Interviewer: Our target is a DinB family protein from the Terrabacteria group, and the binder is a nanobody. What chemical problem does the site pose?

Designer: It is a mixed surface. Helices and loops bring together greasy and aromatic side chains, several prolines, histidines and a few acidic groups. A binder has to cover the greasy parts snugly without burying a charge that has no partner. Everything we say about structure or binding here is computed, and none of it has been measured in a laboratory.

Interviewer: Here are the sequences, each numbered straight along its chain rather than by an antibody scheme.
Target: MDARAVIEDGISRGRGVVERALDGLDDSDLAYRPSPEANPIGWMAWHIGRVEDMHVADLMGEEQLWTAEGFHERFGMPPEGDNFGTGNSLEQVNEVHPPSVQSLREYYRAVADRTDRYVATLSDADLDRELDEPQWTPRPTVGVRLNSLIHHVAHHGAQIAYLRGLLDGRADS
Starting nanobody, the first current lead: QVQLQESGGGLVQPGGSLRLSCAASGTIYIFFGMGWYRQAPGKERELVASILFRGKIKYAESVEGRFTISRDNVKNTLYLQMNSLKPEDTAMYYCRDELWESWGQGTQVTVSS

Here is the predicted structure of the unmutated complex.
């Protein structure tokens, strides 16, 4: 299996993680959190999509789907590409109100489909291209950025799965 | 897994300066960004400053113009230069890696006359 095939497999598994994390939720479950200071399920699912959208758009030199396809309007949010959840205060977390589980599925599927199309265009040489991000040592490559996205999706997907177990009281424990 | 170690806190008079350091070790995945957060007694943690994936820097409004976030690329160390310190800056300061969402142990900054 070459490096591109490994990346493609990781992206495909990440999509599965997100789909399973949302499967069977009611829209009201999106507000669930184990404490007032914790991130709710809806915010985490939104955050997964926002981070992938922003990073892949950056790699492609294109506008984020969030703004270009009006997903921000569907979520009742401003057309800001810079808010993807990182560093959000509790107040900012509480301002993220995905209208439905279906809205989150539609956004993430659009993002994941674009990621798949982008990755399908890459060669092994493209994966080794260094990004113009001199603030990091070593500078990340396209392949490293994509691998980091796979880890981010798995990380937050696992957090949602854990919260679902708490919400359901033993559904997956 | 990133292990984060903050240092450089202390007691300082109003108007003084401190430089905080955050050494990162272990698996170094700082590609989403790193940041400084603080927590005063009885308050929630708040973002102070961050460096994100494109080198974008954000500052809390309350510290803009007084604090400077930076990195040493060779040492993989994040810094926070804090000038013109005020009593309101008294807090525990934490370093955070945004990929793993890991926190350091914190370093105390106390600004008092």
């Amino acid at each position: 299996m070459d490096a591109r095939a490994v990346i493609e497999d990781g992206i495909s598994r990440g999509r599965g993680v997100v789909e399973r994390a949302l499967d069977g939720l009611d829209d009201s479950d999106l507000a669930y959190r184990p404490s007032p200071e914790a991130n709710p399920i809806g915010w985490m699912a939104w955050h997964i999509g926002r981070v992938e959208d922003m990073h892949v758009a950056d790699l492609m030199g294109e506008e984020q789907l969030w703004t270009a396809e009006g997903f921000h309007e569907r979520f009742g949010m401003p057309p800001e590409g810079d808010n993807f959840g990182t560093g959000n205060s509790l107040e900012q977390v509480n301002e993220v109100h995905p209208p439905s589980v279906q809205s989150l599925r539609e956004y993430y599927r659009a993002v994941a489909d674009r990621t798949d199309r982008y990755v399908a265009t890459l060669s092994d040489a493209d994966l080794d291209r260094e990004l113009d991000e001199p603030q990091w040592t070593p500078r990340p490559t396209v392949g490293v950025r994509l691998n980091s996205l796979i880890h981010h999706v798995a990380h937050h997907g696992a957090q949602i799965a854990y919260l679902r177990g708490l919400l359901d009281g033993r559904a997956d424990s | 897994q990133v292990q984060l170690q903050e240092s450089g806190g202390g007691l300082v008079q109003p108007g003084g300066s401190l430089r905080l350091s955050c050494a990162a070790s272990g698996t170094i995945y700082i590609f989403f960004g790193m940041g400084w957060y603080r927590q005063a007694p009885g308050k929630e943690r708040e973002l102070v400053a961050s460096i994100l994936f494109r080198g974008k820097i954000k500052y809390a409004e309350s510290v803009e113009g007084r604090f400077t976030i930076s990195r040493d690329n060779v040492k993989n160390t994040l810094y926070l230069q804090m000038n013109s310190l005020k009593p309101e800056d008294t807090a525990m300061y934490y370093c955070r890696d945004e990929l793993w969402e890991s926190w350091g142990q914190g370093t105390q900054v106390t600004v008092s006359s």

Interviewer: The first step is a single swap in CDR1, Ile28→Val. Is it expected to be affinity-enhancing or affinity-reducing?

Designer: Expected to be neither; it ranks about level with the current lead, which stays. The starting design has no pose the model trusts, and neither does this variant, so there are no contacts to compare. Val is slightly smaller than Ile but just as greasy, which may be why little changes.

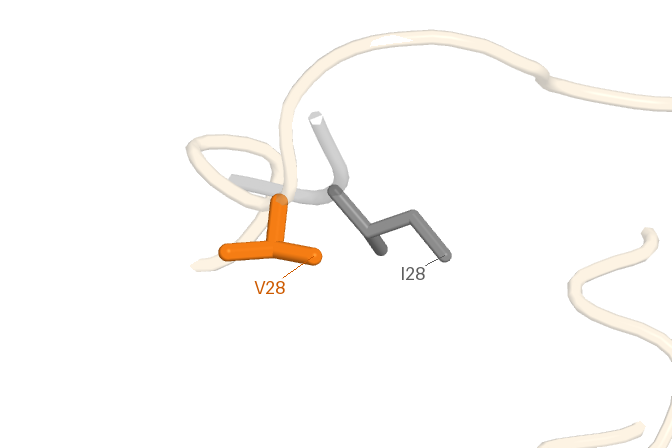
Ile28→Val in close-up, with the old side chain in gray and the new one in orange; no target residue, which would be blue, is close enough to be drawn. Here and below, any dashes link polar atoms that lie close in one sampled model; the text goes by what most predictions agree on, which may be fewer bonds.

Interviewer: The next step pairs Phe31→Met in CDR1 with Glu101→Gln in CDR3. A help, a hindrance, or neither for binding the target?

Designer: A hindrance, by prediction: the pair ranks below the current lead, which we keep. The placement is still unreliable before and after, so the contacts explain nothing. Met gives up an aromatic ring and Gln gives up a negative charge. Either loss could matter, and this step can't separate them.

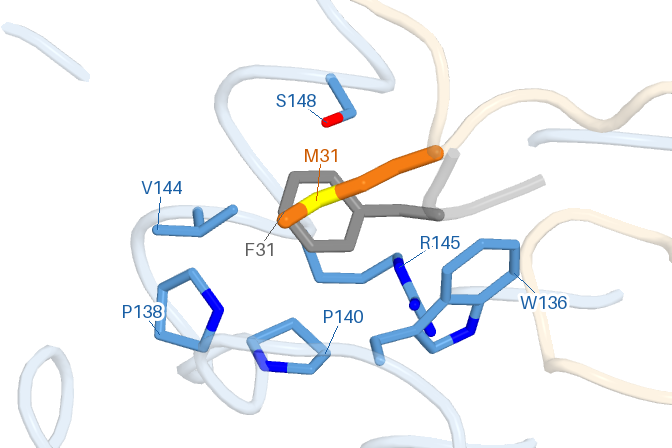
Phe31→Met in close-up, with the target's Trp136, Pro138, Pro140, Val144, Arg145 and Ser148.

Interviewer: Now Ile30→Ser in CDR1 together with Glu101→Leu in CDR3. How should this variant be ranked against the current lead?

Designer: Below it, the model predicts, so the lead is unchanged. Again neither version docks reliably enough to read contacts. Glu101 has now lost its negative charge in two steps, to Gln and to Leu, and perhaps that charge is useful. Each time, though, a CDR1 swap came along with it.

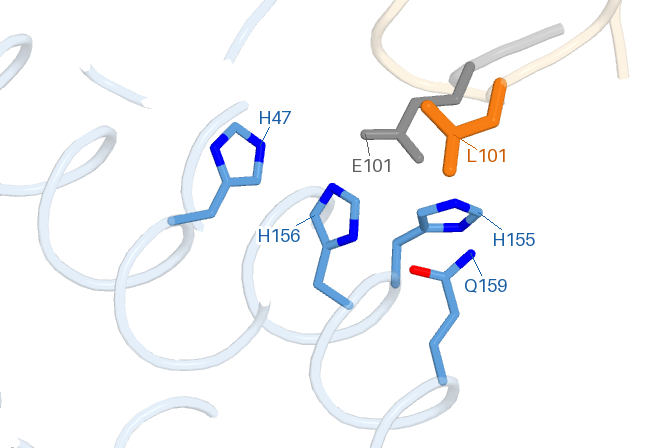
Glu101→Leu in close-up, with the target's His47, His155, His156 and Gln159.

Interviewer: Next, Phe53→Ser in CDR2 and Leu99→Phe in CDR3. Does the pair strengthen how the binder holds onto the target?

Designer: No, binding is predicted to get weaker, and the current lead stands. No trustworthy interface appears on either side of the change. Ser is small and polar where Phe was large and greasy, a plausible cause, but the added bulk at position 99 could equally be to blame.

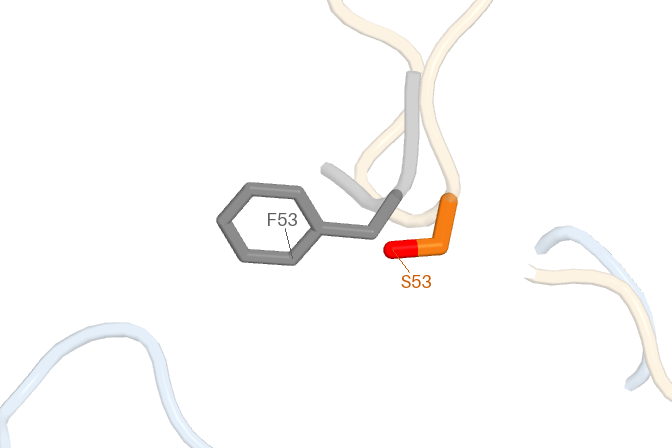
Phe53→Ser in close-up, with the old binder laid onto the new pose; no target residue is close enough to be drawn.

Interviewer: The same two positions again, this time Phe53→Gly with Leu99→Ser. What does that do to the interaction?

Designer: It loosens it, according to the prediction, and the lead carries on as before. The pose remains too uncertain to give contacts. Both swaps strip away greasy surface, which probably costs something on a site like this, though the share owed to each is unknown.

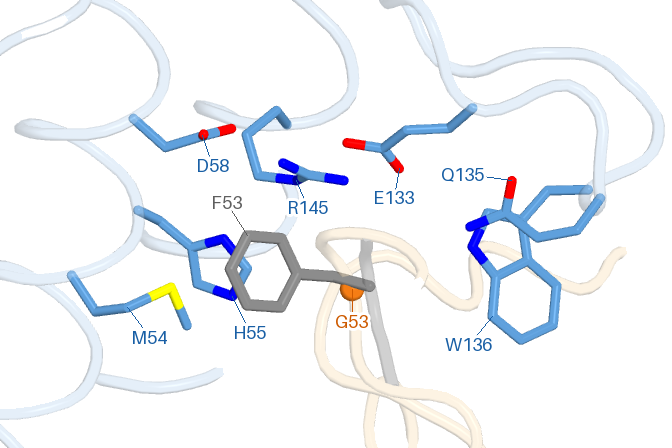
Phe53→Gly in close-up, with the target's Met54, His55, Asp58, Glu133, Gln135, Trp136 and Arg145.

Interviewer: Then two neighbors in CDR1 change at once, Phe31→Tyr and Phe32→Lys. Affinity-enhancing or affinity-reducing?

Designer: Expected to be reducing, so the current lead is kept. There is still no dependable pose to compare. Tyr keeps the ring and adds a hydroxyl, while Lys replaces a greasy ring with a positive charge. I'd suspect the Lys more, but only as an inference, since the two moved together.

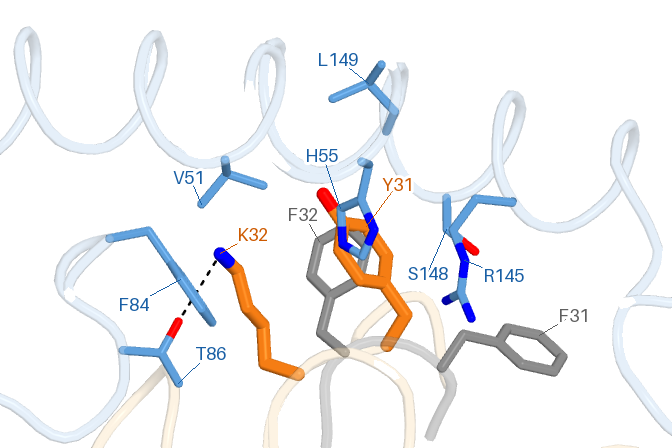
Phe31→Tyr and Phe32→Lys in close-up, with the target's Val51, His55, Phe84, Thr86, Arg145, Ser148 and Leu149.

Interviewer: One swap alone now, Phe53→Leu in CDR2. What is your verdict: a help, a hindrance, or neither?

Designer: A hindrance, as predicted, and the lead remains. Contacts can't be read with confidence here either, but this step isolates position 53. Leu is still greasy, so what it lacks is the flat aromatic ring. That suggests the ring itself matters, which also fits the earlier Ser and Gly results.

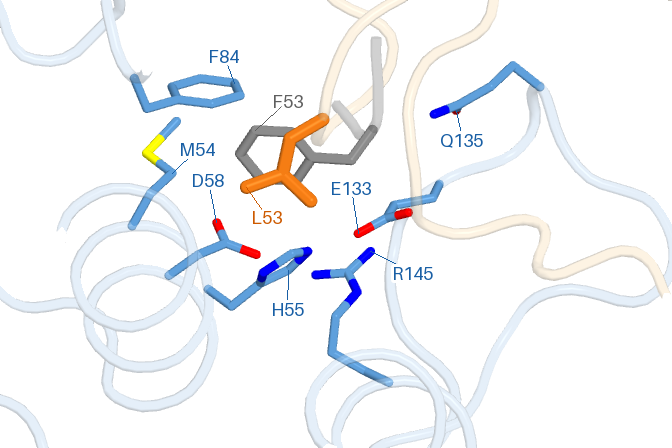
Phe53→Leu in close-up, with the target's Met54, His55, Asp58, Phe84, Glu133, Gln135 and Arg145.

Interviewer: The following step joins Ile30→Gly in CDR1 and Lys56→Ile in CDR2. Where does it rank against the current lead?

Designer: Far above it, the model predicts, and both swaps carry forward into a new lead. For the first time the pose is confident. Yet Gly30 only grazes the target's Trp136, and Ile56 has no lasting contact. Perhaps Gly's flexibility lets CDR1 settle, but the contacts don't prove it, and the credit can't be divided.

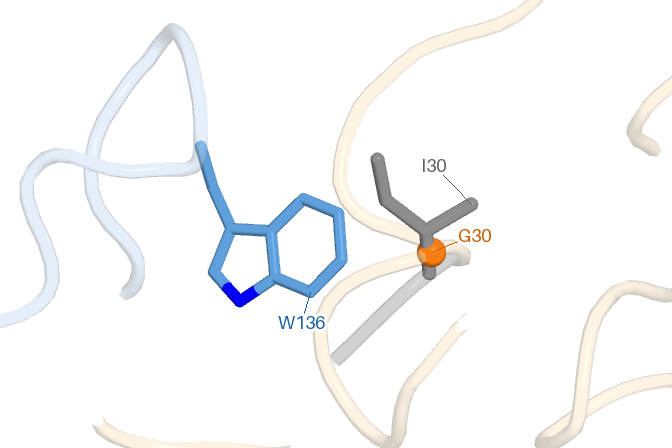
Ile30→Gly in close-up, with the target's Trp136.

Interviewer: With contacts to read at last, take Phe31→Ile in CDR1. Does it strengthen the hold on the target?

Designer: No, the hold is predicted to weaken, and the lead stays put. Phe31 lies against the target's Trp136, Pro140 and Val144. Ile31 keeps the last two, adds Arg145 and a backbone hydrogen bond to it, but loses Trp136. Nearby, Leu52 drops a backbone hydrogen bond to Gln135 and Arg54 leaves Glu133, while Asn73 gains a backbone hydrogen bond to Thr137. Losing ring contact with Trp136 is a likely part of the cost.

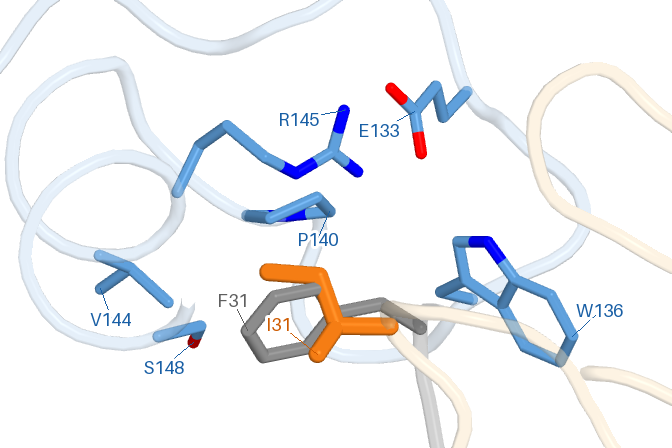
Phe31→Ile in close-up, with the target's Glu133, Trp136, Pro140, Val144, Arg145 and Ser148.

Interviewer: Next, Phe31→Lys in CDR1 and Leu99→Ile in CDR3. What happens to the interaction?

Designer: It loosens severely in the prediction, so the current lead is retained. Before the swaps, Phe31 covers Trp136, Pro140 and Val144, and Leu99 rests on the target's Ser148. Afterwards the confident pose is gone. A positive charge is a poor substitute for a ring on that greasy surface, which may explain much of it, though Leu99→Ile is not ruled out.

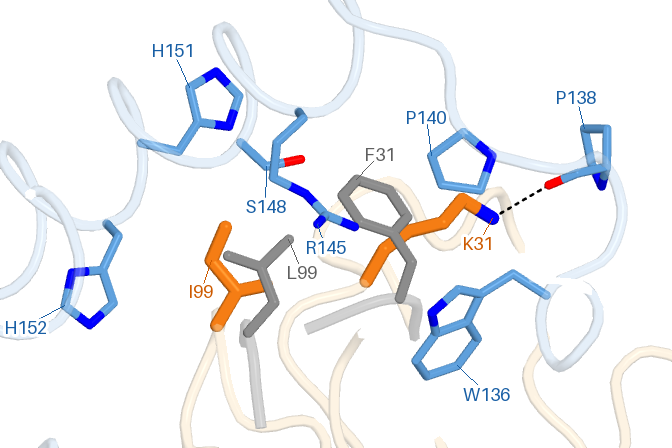
Phe31→Lys and Leu99→Ile in close-up, with the target's Trp136, Pro138, Pro140, Arg145, Ser148, His151 and His152.

Interviewer: A single swap at the start of CDR1, Thr27→Lys. Enhancing or reducing?

Designer: Expected to be enhancing, by a plain margin, and it becomes the current lead. Thr27 has no steady contact, whereas Lys27 lies along the target's Pro138. Ile28 now meets Trp136 and forms a backbone-to-backbone hydrogen bond with Thr137, and Tyr29 reaches Pro138. Phe31 gives up Trp136, Pro140 and Val144 as the loop rearranges. The long carbon chain of Lys probably suits the proline.

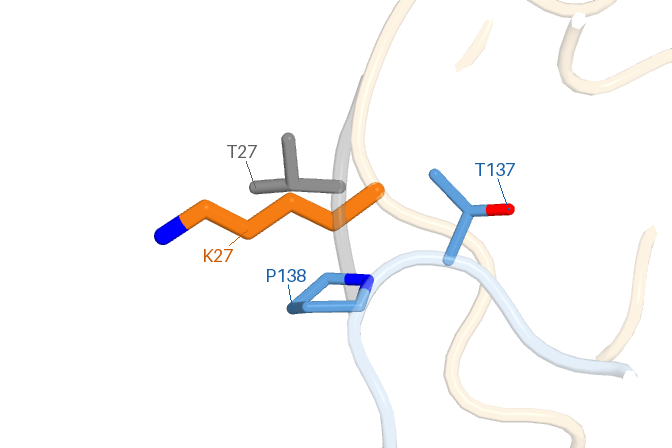
Thr27→Lys in close-up, with the target's Thr137 and Pro138.

Interviewer: Now Phe32→Trp in CDR1 with Leu52→Thr in CDR2. Help, hindrance, or neither?

Designer: A serious hindrance, by prediction; the lead holds. Phe32 sits among the target's Val51, Phe84, Thr86 and His152. Trp32 keeps Val51 and His152 and picks up His55, Ser148 and Leu149, but leaves Phe84 and Thr86. Position 52 makes only faint contact with Gln135 and Trp136 either way. Lys27 and Ile28 also lose their new contacts. The larger Trp may push CDR1 out of place, though Thr52 could contribute.

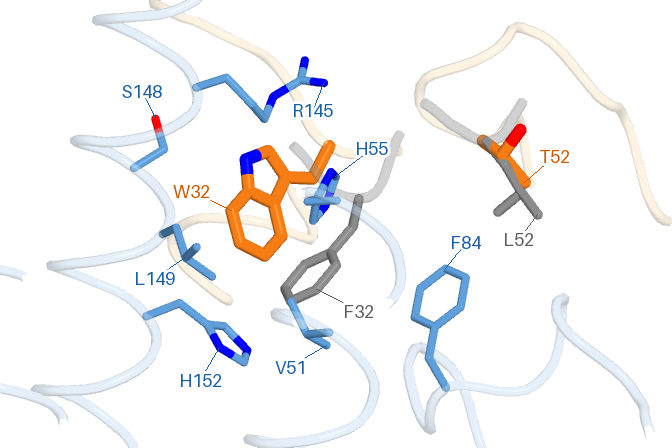
Phe32→Trp and Leu52→Thr in close-up, with the target's Val51, His55, Phe84, Arg145, Ser148, Leu149 and His152.

Interviewer: Two swaps in CDR2, Phe53→Pro and Gly55→Lys. How do they rank against the current lead?

Designer: Far below it in the prediction, so neither is kept. Phe53 packs against the target's Met54, His55 and Asp58, and its backbone hydrogen-bonds to Gln135 and Trp136. Pro53 keeps only Met54 and His55. Lys55 gains a salt bridge with the target's Asp132, where Gly55 merely brushed Gln135, but that doesn't rescue the variant. Pro's rigid ring and the lost aromatic surface are likely culprits, with Lys55 not cleared.

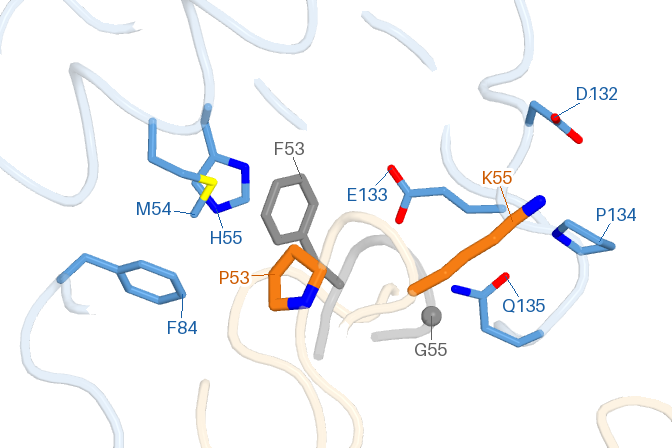
Phe53→Pro and Gly55→Lys in close-up, with the target's Met54, His55, Phe84, Asp132, Glu133, Pro134 and Gln135.

Interviewer: Leu52→Trp in CDR2, on its own. Does it strengthen binding?

Designer: No, binding is predicted to be much weaker, and the lead is unchanged. Leu52 has only light contact with Gln135 and Trp136, while Trp52 packs on the target's Phe84 and Thr86. But Ile28 loses its hydrogen bond with Thr137, Ile51 comes off Trp136, and Lys58 no longer packs on Asp82. The extra bulk probably displaces neighbors that were doing more.

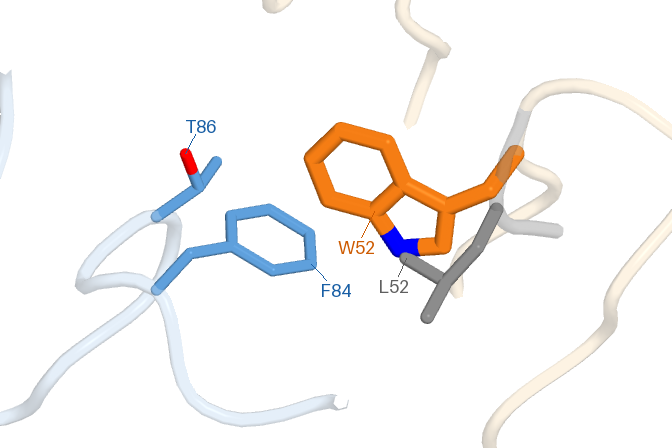
Leu52→Trp in close-up, with the target's Phe84 and Thr86.

Interviewer: Then Tyr29→Phe in CDR1 and Leu52→Gly in CDR2. What do they do to the interaction?

Designer: They loosen it badly, the model says, so the current lead survives. Tyr29 packs on the target's Pro138, Pro140 and Val144, with a backbone hydrogen bond to Arg145; Phe29 holds none of these steadily. Gly52 touches as lightly as Leu52 did. Lys27 and Ile28 let go too, while Phe31 and Phe32 find other contacts. Only a hydroxyl separates Tyr from Phe, and the contacts don't show why its loss would matter so much, or whether Gly52 is responsible.

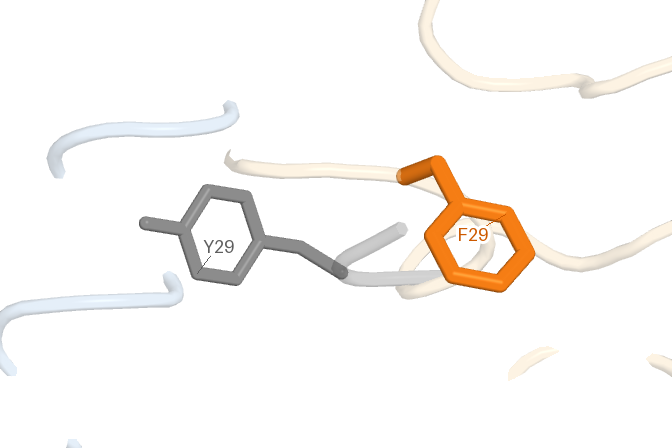
Tyr29→Phe in close-up, with the old binder laid onto the new pose; no target residue is close enough to be drawn.

Interviewer: And Phe32→Met in CDR1 with Arg54→Asn in CDR2. Enhancing or reducing?

Designer: Expected to be enhancing, plainly though not hugely, and both swaps enter the lead. Met32 keeps the target's Val51, Phe84 and Thr86, giving up only His152. Arg54 loses its packing and salt bridge with Asp58, and Asn54 just skims Glu133 and Gln135. On contacts alone this looks like a loss, so they don't explain the gain. Met's flexible, greasy chain may simply fit better.

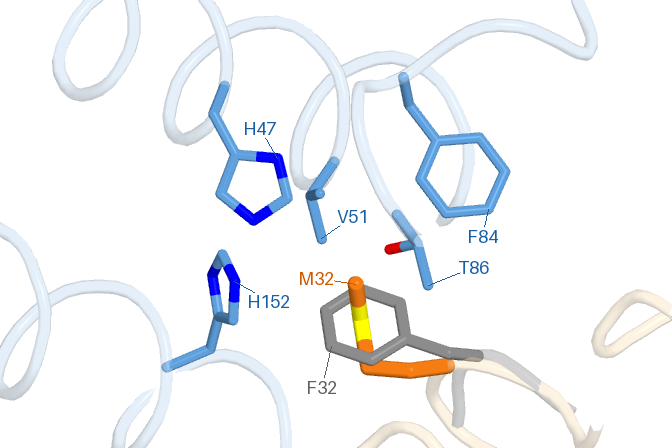
Phe32→Met in close-up, with the target's His47, Val51, Phe84, Thr86 and His152.

Interviewer: So where does the design end up?

Designer: This last variant is the best overall, predicted to bind far better than the start. It carries Thr27→Lys, Ile30→Gly, Phe32→Met, Arg54→Asn and Lys56→Ile.
Final nanobody: QVQLQESGGGLVQPGGSLRLSCAASGKIYGFMGMGWYRQAPGKERELVASILFNGIIKYAESVEGRFTISRDNVKNTLYLQMNSLKPEDTAMYYCRDELWESWGQGTQVTVSS

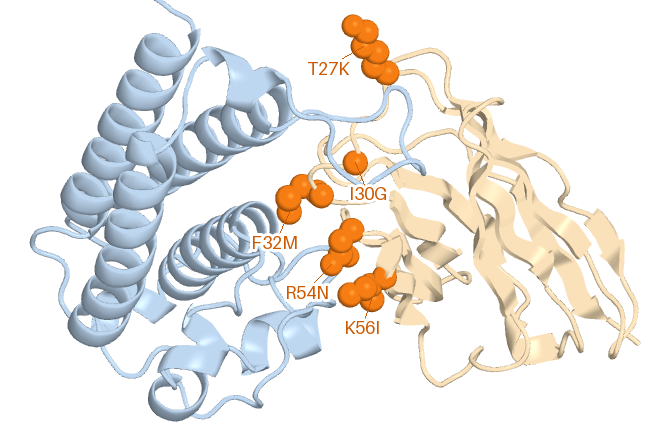
The whole final complex, with the target in pale blue, the binder in pale orange and the side chains that differ from the start as orange spheres.

Interviewer: What does this target want from a binder?

Designer: The predictions favor a greasy CDR1 and CDR2 surface with polar contacts around it. In the final model, Phe31 fills a pocket lined by the target's Val51, His55, Leu149 and His152. Every replacement tried there ranks worse, though only Ile was tested alone. Phe53 covers Met54, His55 and Asp58, and it too should stay aromatic: Leu alone is worse, and Ser, Gly and Pro fail in pairs.

Position 32 seems to want a greasy, flexible chain of moderate size. Met is in the better pair, while Lys and Trp sit in worse ones. Lys27 suits Pro138, and Tyr29 is best left alone. Position 28 accepts Ile or Val in the one early comparison. Gly30 appears in the step that brings a confident pose, but its share is unproven.

Around the edge, Lys58 pairs with the target's Asp82, and Arg71 and Asn73 hydrogen-bond along the loop from Pro134 to Thr137. Those weren't varied, so their value is inferred from the model. What to avoid is Trp at position 52, a charge in place of Phe31, and, more tentatively, changes to Leu99 or Glu101, which only ever fared badly in company. A new contact, even a salt bridge, is no guarantee of a better prediction if the neighboring loops lose theirs.